Substitutions in a nanobody designed against a peptidase M15C domain-containing protein

Sequence of the target, a peptidase M15C domain-containing protein (possibly a single domain of it): MTLSEKQQLFTVMVANLIHWAEEHGYRLTFGEAYRTPEQAALNAKKGSGITNSLHTQRLAVDFNLFVNGQYKTNTADYLPLGEYWESLGGTWGGRFKSRPDGNHFSLEHNGVR

Sequence of the starting nanobody, numbered sequentially rather than by an antibody scheme: EVQLVESGGGLVQPGGSLRLSCAASGFRNFVFAMSWVRQAPGKGLEWIGRIDAVGKAYYNPSLKSLVTISRDNSKNTLYLQMNSLRAEDTATYYCAKDKPGVPPESRDIGDLDYWGQGTTVTVSS

This is the structural model for those sequences.
């Protein structure tokens, strides 16, 4: 699968997640989707990201979750979305051991999550 | 309306190889994990394996050396390659869609929600 084919698959998987979430009473807003290489480098200098982040390759997206109008801030709140995303073959940031990130939904690429 | 149609079954000699296909339609997009299952005459259902949308496959350990699962998302098609076939591999082979949220290692047939009609493979000299 070429990088562009993987990016196209990721986009369709995200659309599927959004529809599924809406059907189940999960309201979403976008967080970061595409991150420029310049922003990734800046984030790495600050210790808040990595230079080869999947956001720079259009293979990651962050979401903010609202349930009954309440913004959800705990990784555990995102578990239903995480499990759904994993069932499609995606990588959910809530499984990250050192820095769990429940907002983060990606496709693993070249060992990067 | 979701439809899964298997094809490629037939008569094959022992030691032979066969590739089965499963054509999927009625999905808005082909991003779900998919499974192969078989049923030998007079036997129960046996889960063969699963493949997710990104092409990672998970196999029943007892069948792993015999089979390879692949998919072509541009054609909405799932494949089962079988090699070194024996008479005991005679069965009806089904493709099925996994329910959402199923763990990748699950072997539970109850985790499948749409099934094809099956294609019959007969291994006989």
């Amino acid at each position: 699968m070429t990088l562009s084919e993987k990016q196209q698959l990721f986009t369709v998987m995200v659309a599927n997640l959004i529809h599924w979430a809406e059907e189940h009473g999960y309201r979403l807003t976008f967080g970061e989707a595409y991150r420029t290489p310049e922003q990734a480098a800046l984030n790495a200098k600050k210790g808040s990201g990595i230079t080869n982040s999947l956001h720079t390759q259009r293979l990651a997206v962050d979401f903010n979750l609202f349930v009954n109008g309440q913004y959800k801030t705990n990784t555990a709140d995102y578990l239903p979305l995480g499990e759904y995303w994993e069932s499609l073959g995606g990588t959910w940031g809530g499984r990250f051991k050192s820095r769990p990130d429940g907002n983060h939904f990606s496709l693993e690429h070249n060992g990067v999550r | 309306e979701v439809q899964l149609v298997e094809s490629g079954g037939g008569l094959v000699q022992p030691g032979g190889s066969l590739r089965l296909s499963c054509a999927a339609s009625g999905f808005r997009n082909f991003v779900f994990a998919m499974s192969w299952v078989r049923q030998a005459p007079g036997k129960g259902l046996e889960w063969i394996g699963r493949i997710d949308a990104v092409g990672k496959a998970y196999y029943n350990p007892s069948l792993k050396s015999l089979v390879t699962i692949s998919r072509d998302n541009s054609k909405n098609t799932l494949y089962l390659q079988m090699n070194s076939l024996r008479a005991e591999d005679t069965a009806t082979y089904y493709c099925a869609k996994d329910k959402p949220g199923v763990p990748p290692e699950s072997r539970d047939i109850g985790d499948l929600d749409y099934w094809g009609q099956g294609t019959t493979v007969t291994v006989s000299s």

All structures and changes in binding described here were predicted by computation, and none was measured.

The first variant, F32P, was predicted to bind less well than the starting design. Binder Phe32, in CDR1, had rested against target Asn16 and Leu88, whereas the proline variant could not be placed reliably on the target. Proline removes the aromatic ring and restricts the backbone, and either effect could have unsettled the loop. The starting design remained the current lead.

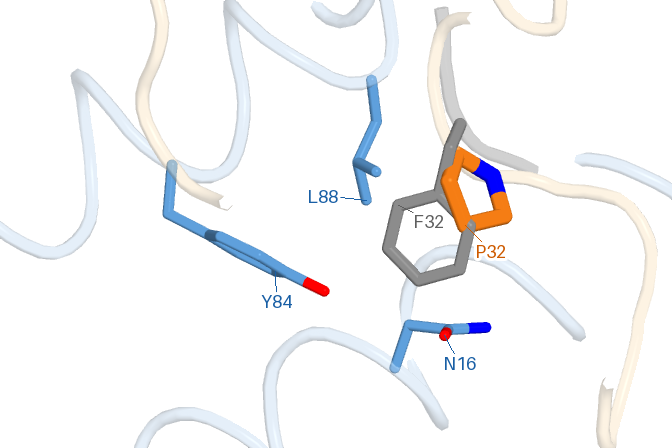
F32P is shown with target Asn16, Tyr84 and Leu88, with the old side chain in gray, the new one in orange and target residues in blue. The close-ups each come from a single predicted structure, whose polar contacts are dashed; a bond that most other predictions lack is treated as absent in the text.

With D52N/P100D in place, the modelled binder appeared to outbind the current lead. In CDR2, Asn52 lay against target Gly89, as the aspartate had. In CDR3, Pro100 had touched only target Tyr84, while Asp100 also reached Trp20. Binder Val31 meanwhile exchanged its contact with target Met13 for one with Leu9. Aspartate may have freed the backbone and suited the polar edges of the aromatic rings, although this variant alone could not apportion the gain. Both substitutions were carried forward.

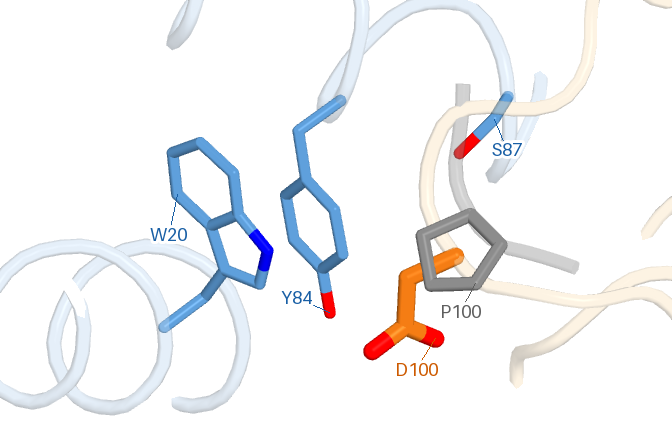
P100D is shown with target Trp20, Tyr84 and Ser87.

With N29Y/G101Y, the binder was expected to bind less tightly than the current lead. Asn29, in CDR1, had contacted target Val12 and hydrogen-bonded to Asn16, but Tyr29 found no lasting partner. In CDR3, the backbone hydrogen bond from Gly101 to target Ser87 gave way to contact between Tyr101 and target His19, and the binder sat differently on the target. One or both rings were probably too bulky for the original arrangement, and neither was kept.

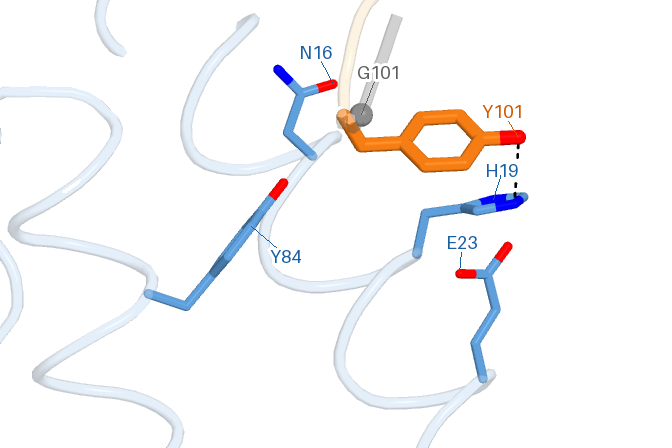
G101Y is shown with target Asn16, His19, Glu23 and Tyr84, with the old binder superposed on the new pose.

After V31I/N52G, predicted binding was far looser, and the pair was dropped. Binder Val31 had nestled against target Leu9, Val12 and Asn16, and binder Asn52 against target Gly89, but the variant had no well-defined position on the target. The extra carbon of isoleucine may have crowded the target helix, or glycine may have left CDR2 too flexible.

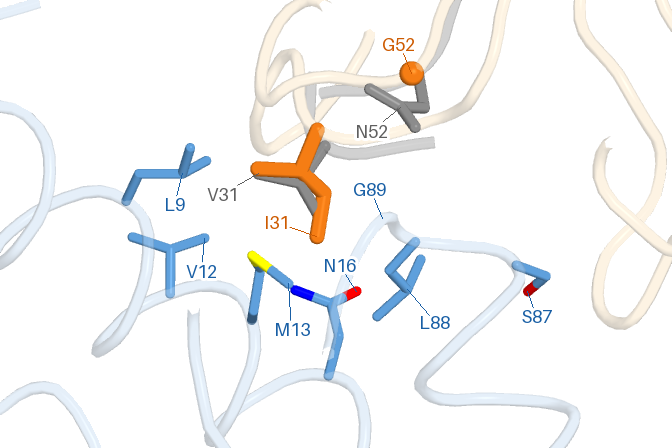
V31I/N52G is shown with target Leu9, Val12, Met13, Asn16, Ser87, Leu88 and Gly89.

Next came D100S/V102L, which worsened computed binding and was not retained. Binder Ser100 kept the contact with target Tyr84 but lost that with Trp20, while binder Leu102 only grazed target Ser87, as valine had. Binder Val31 shifted from target Leu9 back to Met13. The shorter, uncharged serine may have been a poorer partner for the aromatic residues, though a cost from leucine could not be excluded.

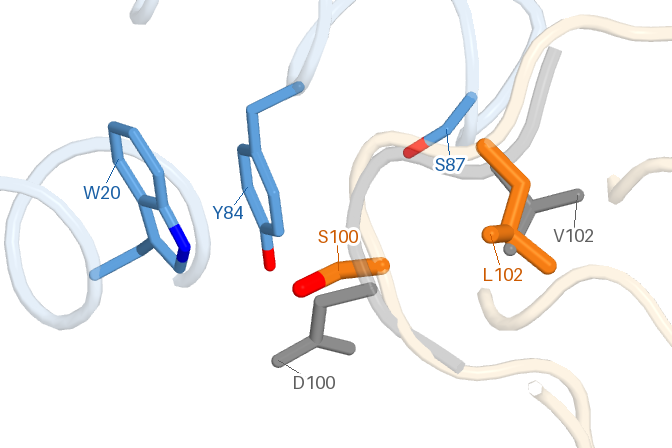
D100S/V102L is shown with target Trp20, Tyr84 and Ser87.

With V31L in place, the binder appeared in the prediction to fall far short of the current lead. Valine had fitted against Leu9, Val12 and Asn16 along one face of a target helix, and with leucine no dependable complex emerged. Because this single substitution preserved hydrophobic character, the result suggested that the site depended on the size and shape of a short, β-branched side chain. Val31 was retained.

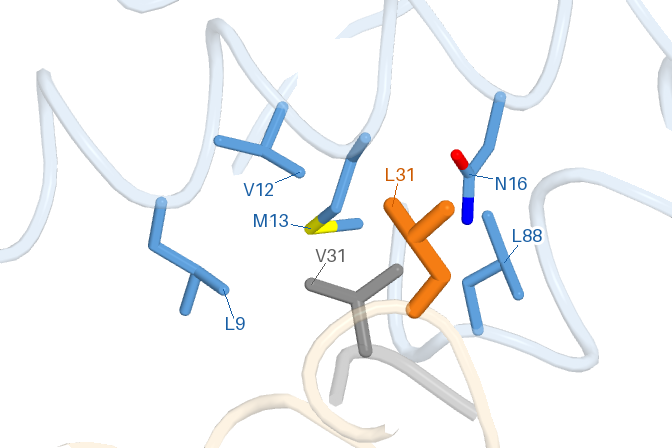
V31L is shown with target Leu9, Val12, Met13, Asn16 and Leu88, with the variant superposed on the earlier design's pose.

With A53I/V54F, binding was expected to be much weaker. In CDR2, Ala53 had formed a backbone-to-backbone hydrogen bond with target Leu88, and Val54 had lain against the target loop residues Gly89 and Leu107. The placement of the variant was uncertain. Backbone pairing requires close approach, which either enlarged side chain could have obstructed, and neither was kept.

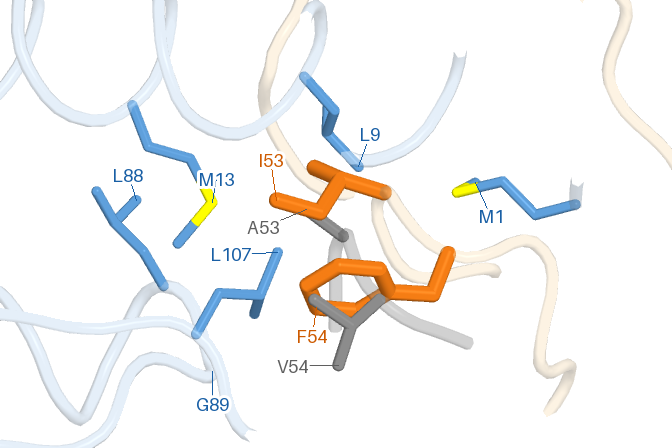
A53I/V54F is shown with target Met1, Leu9, Met13, Leu88, Gly89 and Leu107.

After R107D, in CDR3, the binder was predicted to bind about as before. Neither arginine nor aspartate at binder position 107 made sustained contact with the target, which may explain why the charge reversal was tolerated. Binder Val31 gained contact with target Met13 and a backbone hydrogen bond to Asn16, without evident benefit. The current lead was unchanged.

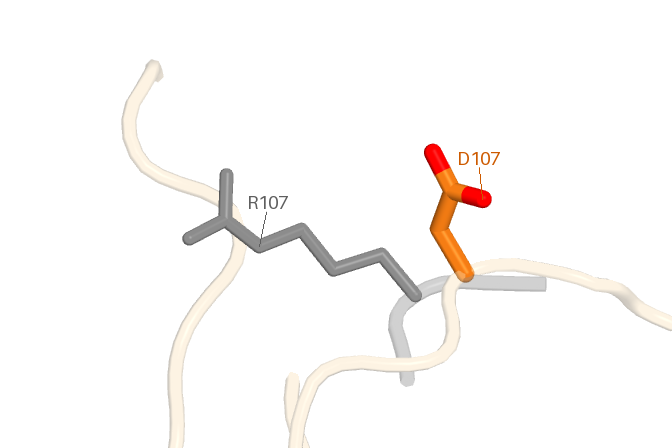
R107D is shown, with no target residue near enough to be drawn.

The next variant, V31L/V54I, greatly worsened predicted binding and was discarded. Binder Val31 had met target Leu9, Val12 and Asn16, and binder Val54 had met target Gly89 and Leu107, but the variant gave no trustworthy arrangement for comparison. Since V31L alone had been very damaging, the result said little about isoleucine at position 54.

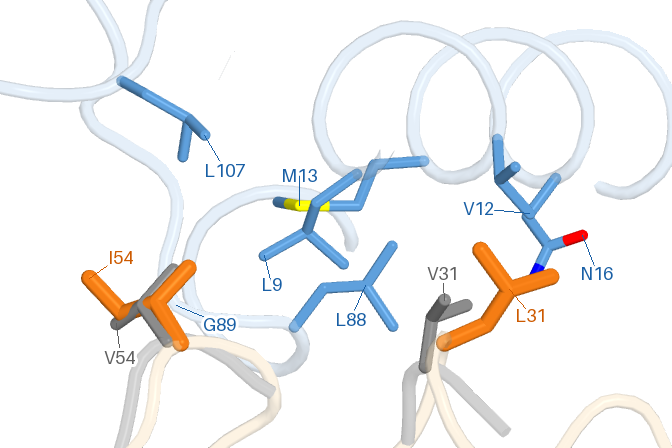
V31L/V54I is shown with target Leu9, Val12, Met13, Asn16, Leu88, Gly89 and Leu107, with the variant superposed on the earlier design's pose.

With G101A/P104D in place, the modelled binder underperformed the current lead by a wide margin. In CDR3, Gly101 had hydrogen-bonded through its backbone to target Ser87, whereas Pro104 had made no persistent contact. How the variant met the target could not be resolved. Glycine permits backbone angles that alanine disfavors, and proline stiffens a loop, so either substitution might have altered the shape of CDR3. Both original residues were kept.

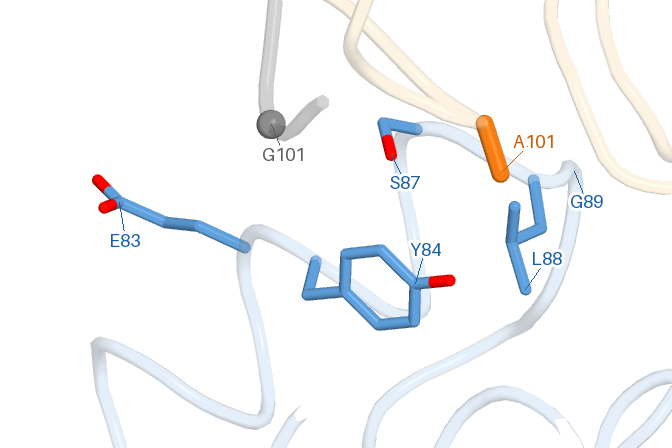
G101A is shown with target Glu83, Tyr84, Ser87, Leu88 and Gly89, with the variant superposed on the earlier design's pose.

With the reversion D100P, the binder was expected to bind less tightly. Binder Pro100 still touched target Tyr84 but did not reach Trp20. Binder Val31 traded target Leu9 for Met13, and both it and binder Phe32 gained contact with target Leu88, which evidently did not compensate. Because Asn52 was unchanged, this variant isolated a predicted advantage of aspartate over proline, and Asp100 stayed.

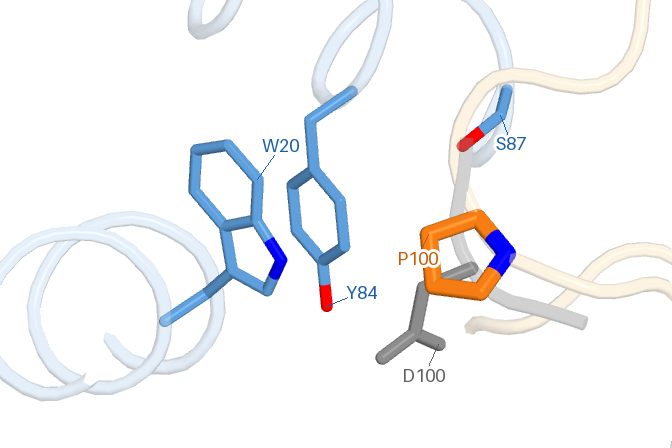
D100P is shown with target Trp20, Tyr84 and Ser87.

After V102T, the computed complex was likely tighter, and the variant became the current lead. Binder Thr102 only brushed target Ser87, like the valine before it. The new contacts arose elsewhere, between binder Arg28 and target His19, binder Val31 and target Met13, and binder Val54 and target Leu9. Threonine keeps the branched shape of valine but replaces a methyl group with a hydroxyl, which may have suited the edge of the interface and let the loops settle more closely.

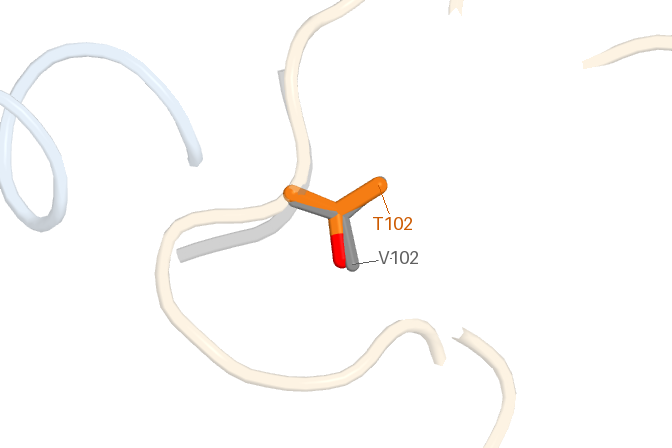
V102T is shown, with no target residue close enough to appear.

Next was A57T/D100R, which sharply weakened predicted binding and was not kept. Ala57, in CDR2, had had no regular target partner, while binder Asp100 had lain against target Trp20 and Tyr84. No reliable binding mode was found for the variant. Placing a long, positive side chain at a contact position was the likelier cause, although the two substitutions were not separated.

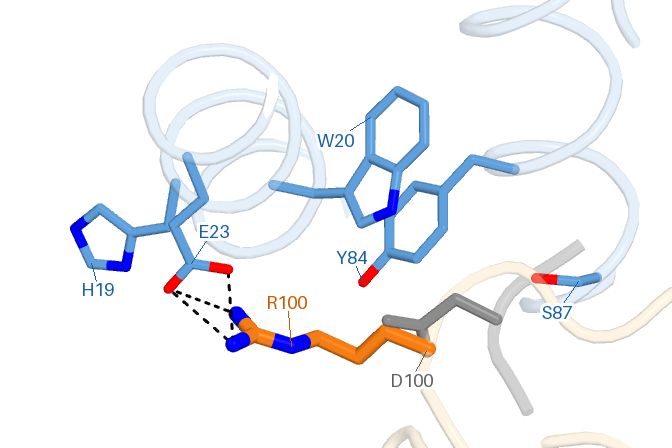
D100R is shown with target His19, Trp20, Glu23, Tyr84 and Ser87.

With R107Y/D108S in place, the binder was predicted to outbind the current lead, and both substitutions were carried forward. Neither CDR3 position engaged the target consistently before or after, so the contacts did not explain the gain. Removing two neighboring charges may have affected the conformation of the loop.

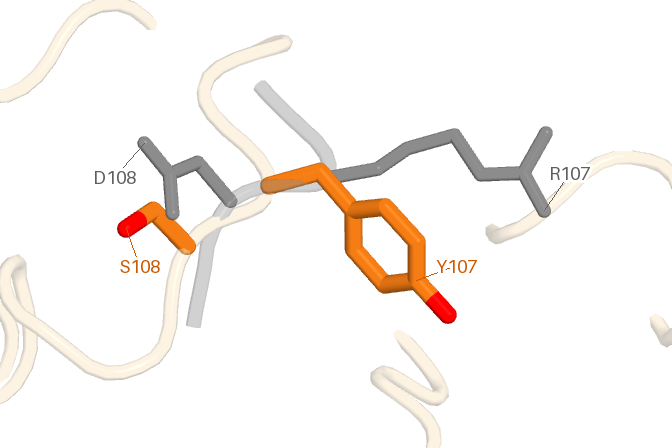
R107Y/D108S is shown, with no target residue near enough to be drawn.

With V54T/T102S, the binder was expected to bind far less tightly, and the current lead stood. In that design, binder Val54 contacted target Leu9, Met13, Gly89 and Leu107 and shared a backbone hydrogen bond with Leu88. Thr54 kept only the contact with Gly89, while binder Ser102 skimmed target Ser87 as threonine had. The lost contacts pointed to position 54, where a hydroxyl probably suited the hydrophobic patch poorly, though T102S may have contributed.

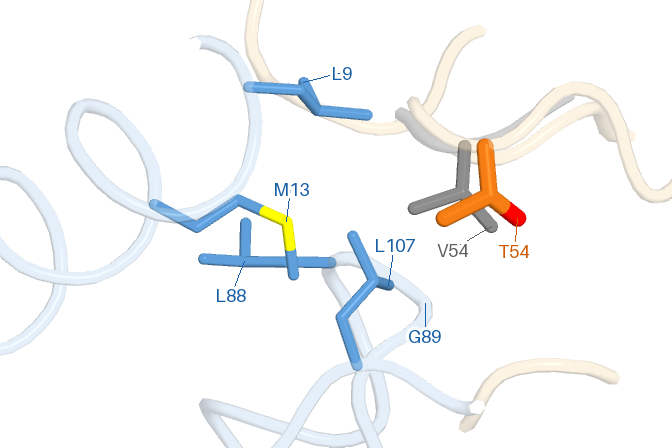
V54T is shown with target Leu9, Met13, Leu88, Gly89 and Leu107.

After N29S/V54T, modelled binding was much looser, and the pair was dropped. Binder Asn29 had engaged target Val12 and Asn16, and binder Val54 the patch around target Leu9, Met13 and Leu107, but the variant could not be positioned with confidence. A second large loss involving V54T was consistent with a need for a nonpolar residue there. Serine may also have been too short to preserve the hydrogen bond to target Asn16.

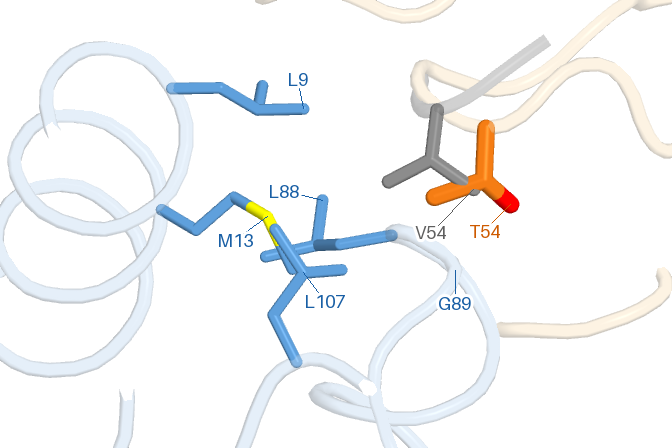
V54T, from the N29S/V54T variant, is shown with target Leu9, Met13, Leu88, Gly89 and Leu107.

The best design overall carried D52N/P100D/V102T/R107Y/D108S. It was predicted to bind far better than the starting design, and its interface was modelled with confidence. Its sequence was: EVQLVESGGGLVQPGGSLRLSCAASGFRNFVFAMSWVRQAPGKGLEWIGRINAVGKAYYNPSLKSLVTISRDNSKNTLYLQMNSLRAEDTATYYCAKDKDGTPPESYSIGDLDYWGQGTTVTVSS

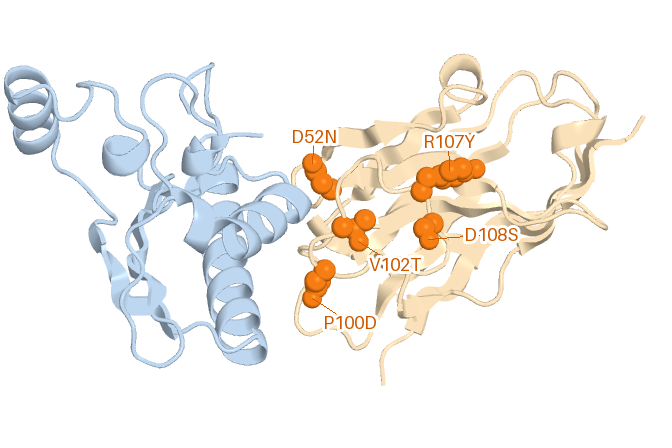
The final complex is shown with the target in pale blue, the binder in pale orange and the side chains that differ from the start as orange spheres.

Taken together, the predictions favored compact, nonpolar side chains against the target's hydrophobic surface. Binder Val31 covered target Leu9, Val12 and Met13, and binder Val54 met target Leu9, Met13, Gly89 and Leu107. Backbone hydrogen bonds joined binder Val31 to target Asn16, binder Ala53 and Val54 to target Leu88, and binder Gly101 to target Ser87, a close approach that seemed to call for small residues. Polar side chains completed the interface, with binder Arg28 hydrogen-bonded to target His19, binder Asn29 to target Asn16, and binder Asn52 resting on target Leu88 and Gly89. Aspartate was favored at binder position 100, beside target Tyr84, as were threonine at 102 and the Tyr107/Ser108 pair outside the contact surface.

The predictions argued most directly against leucine at binder position 31 and proline at 32 or 100. With less certainty, because these substitutions came in pairs, they also argued against added bulk at 53, 54 or 101, a polar side chain at 54, arginine or serine at 100, and tyrosine or serine at 29.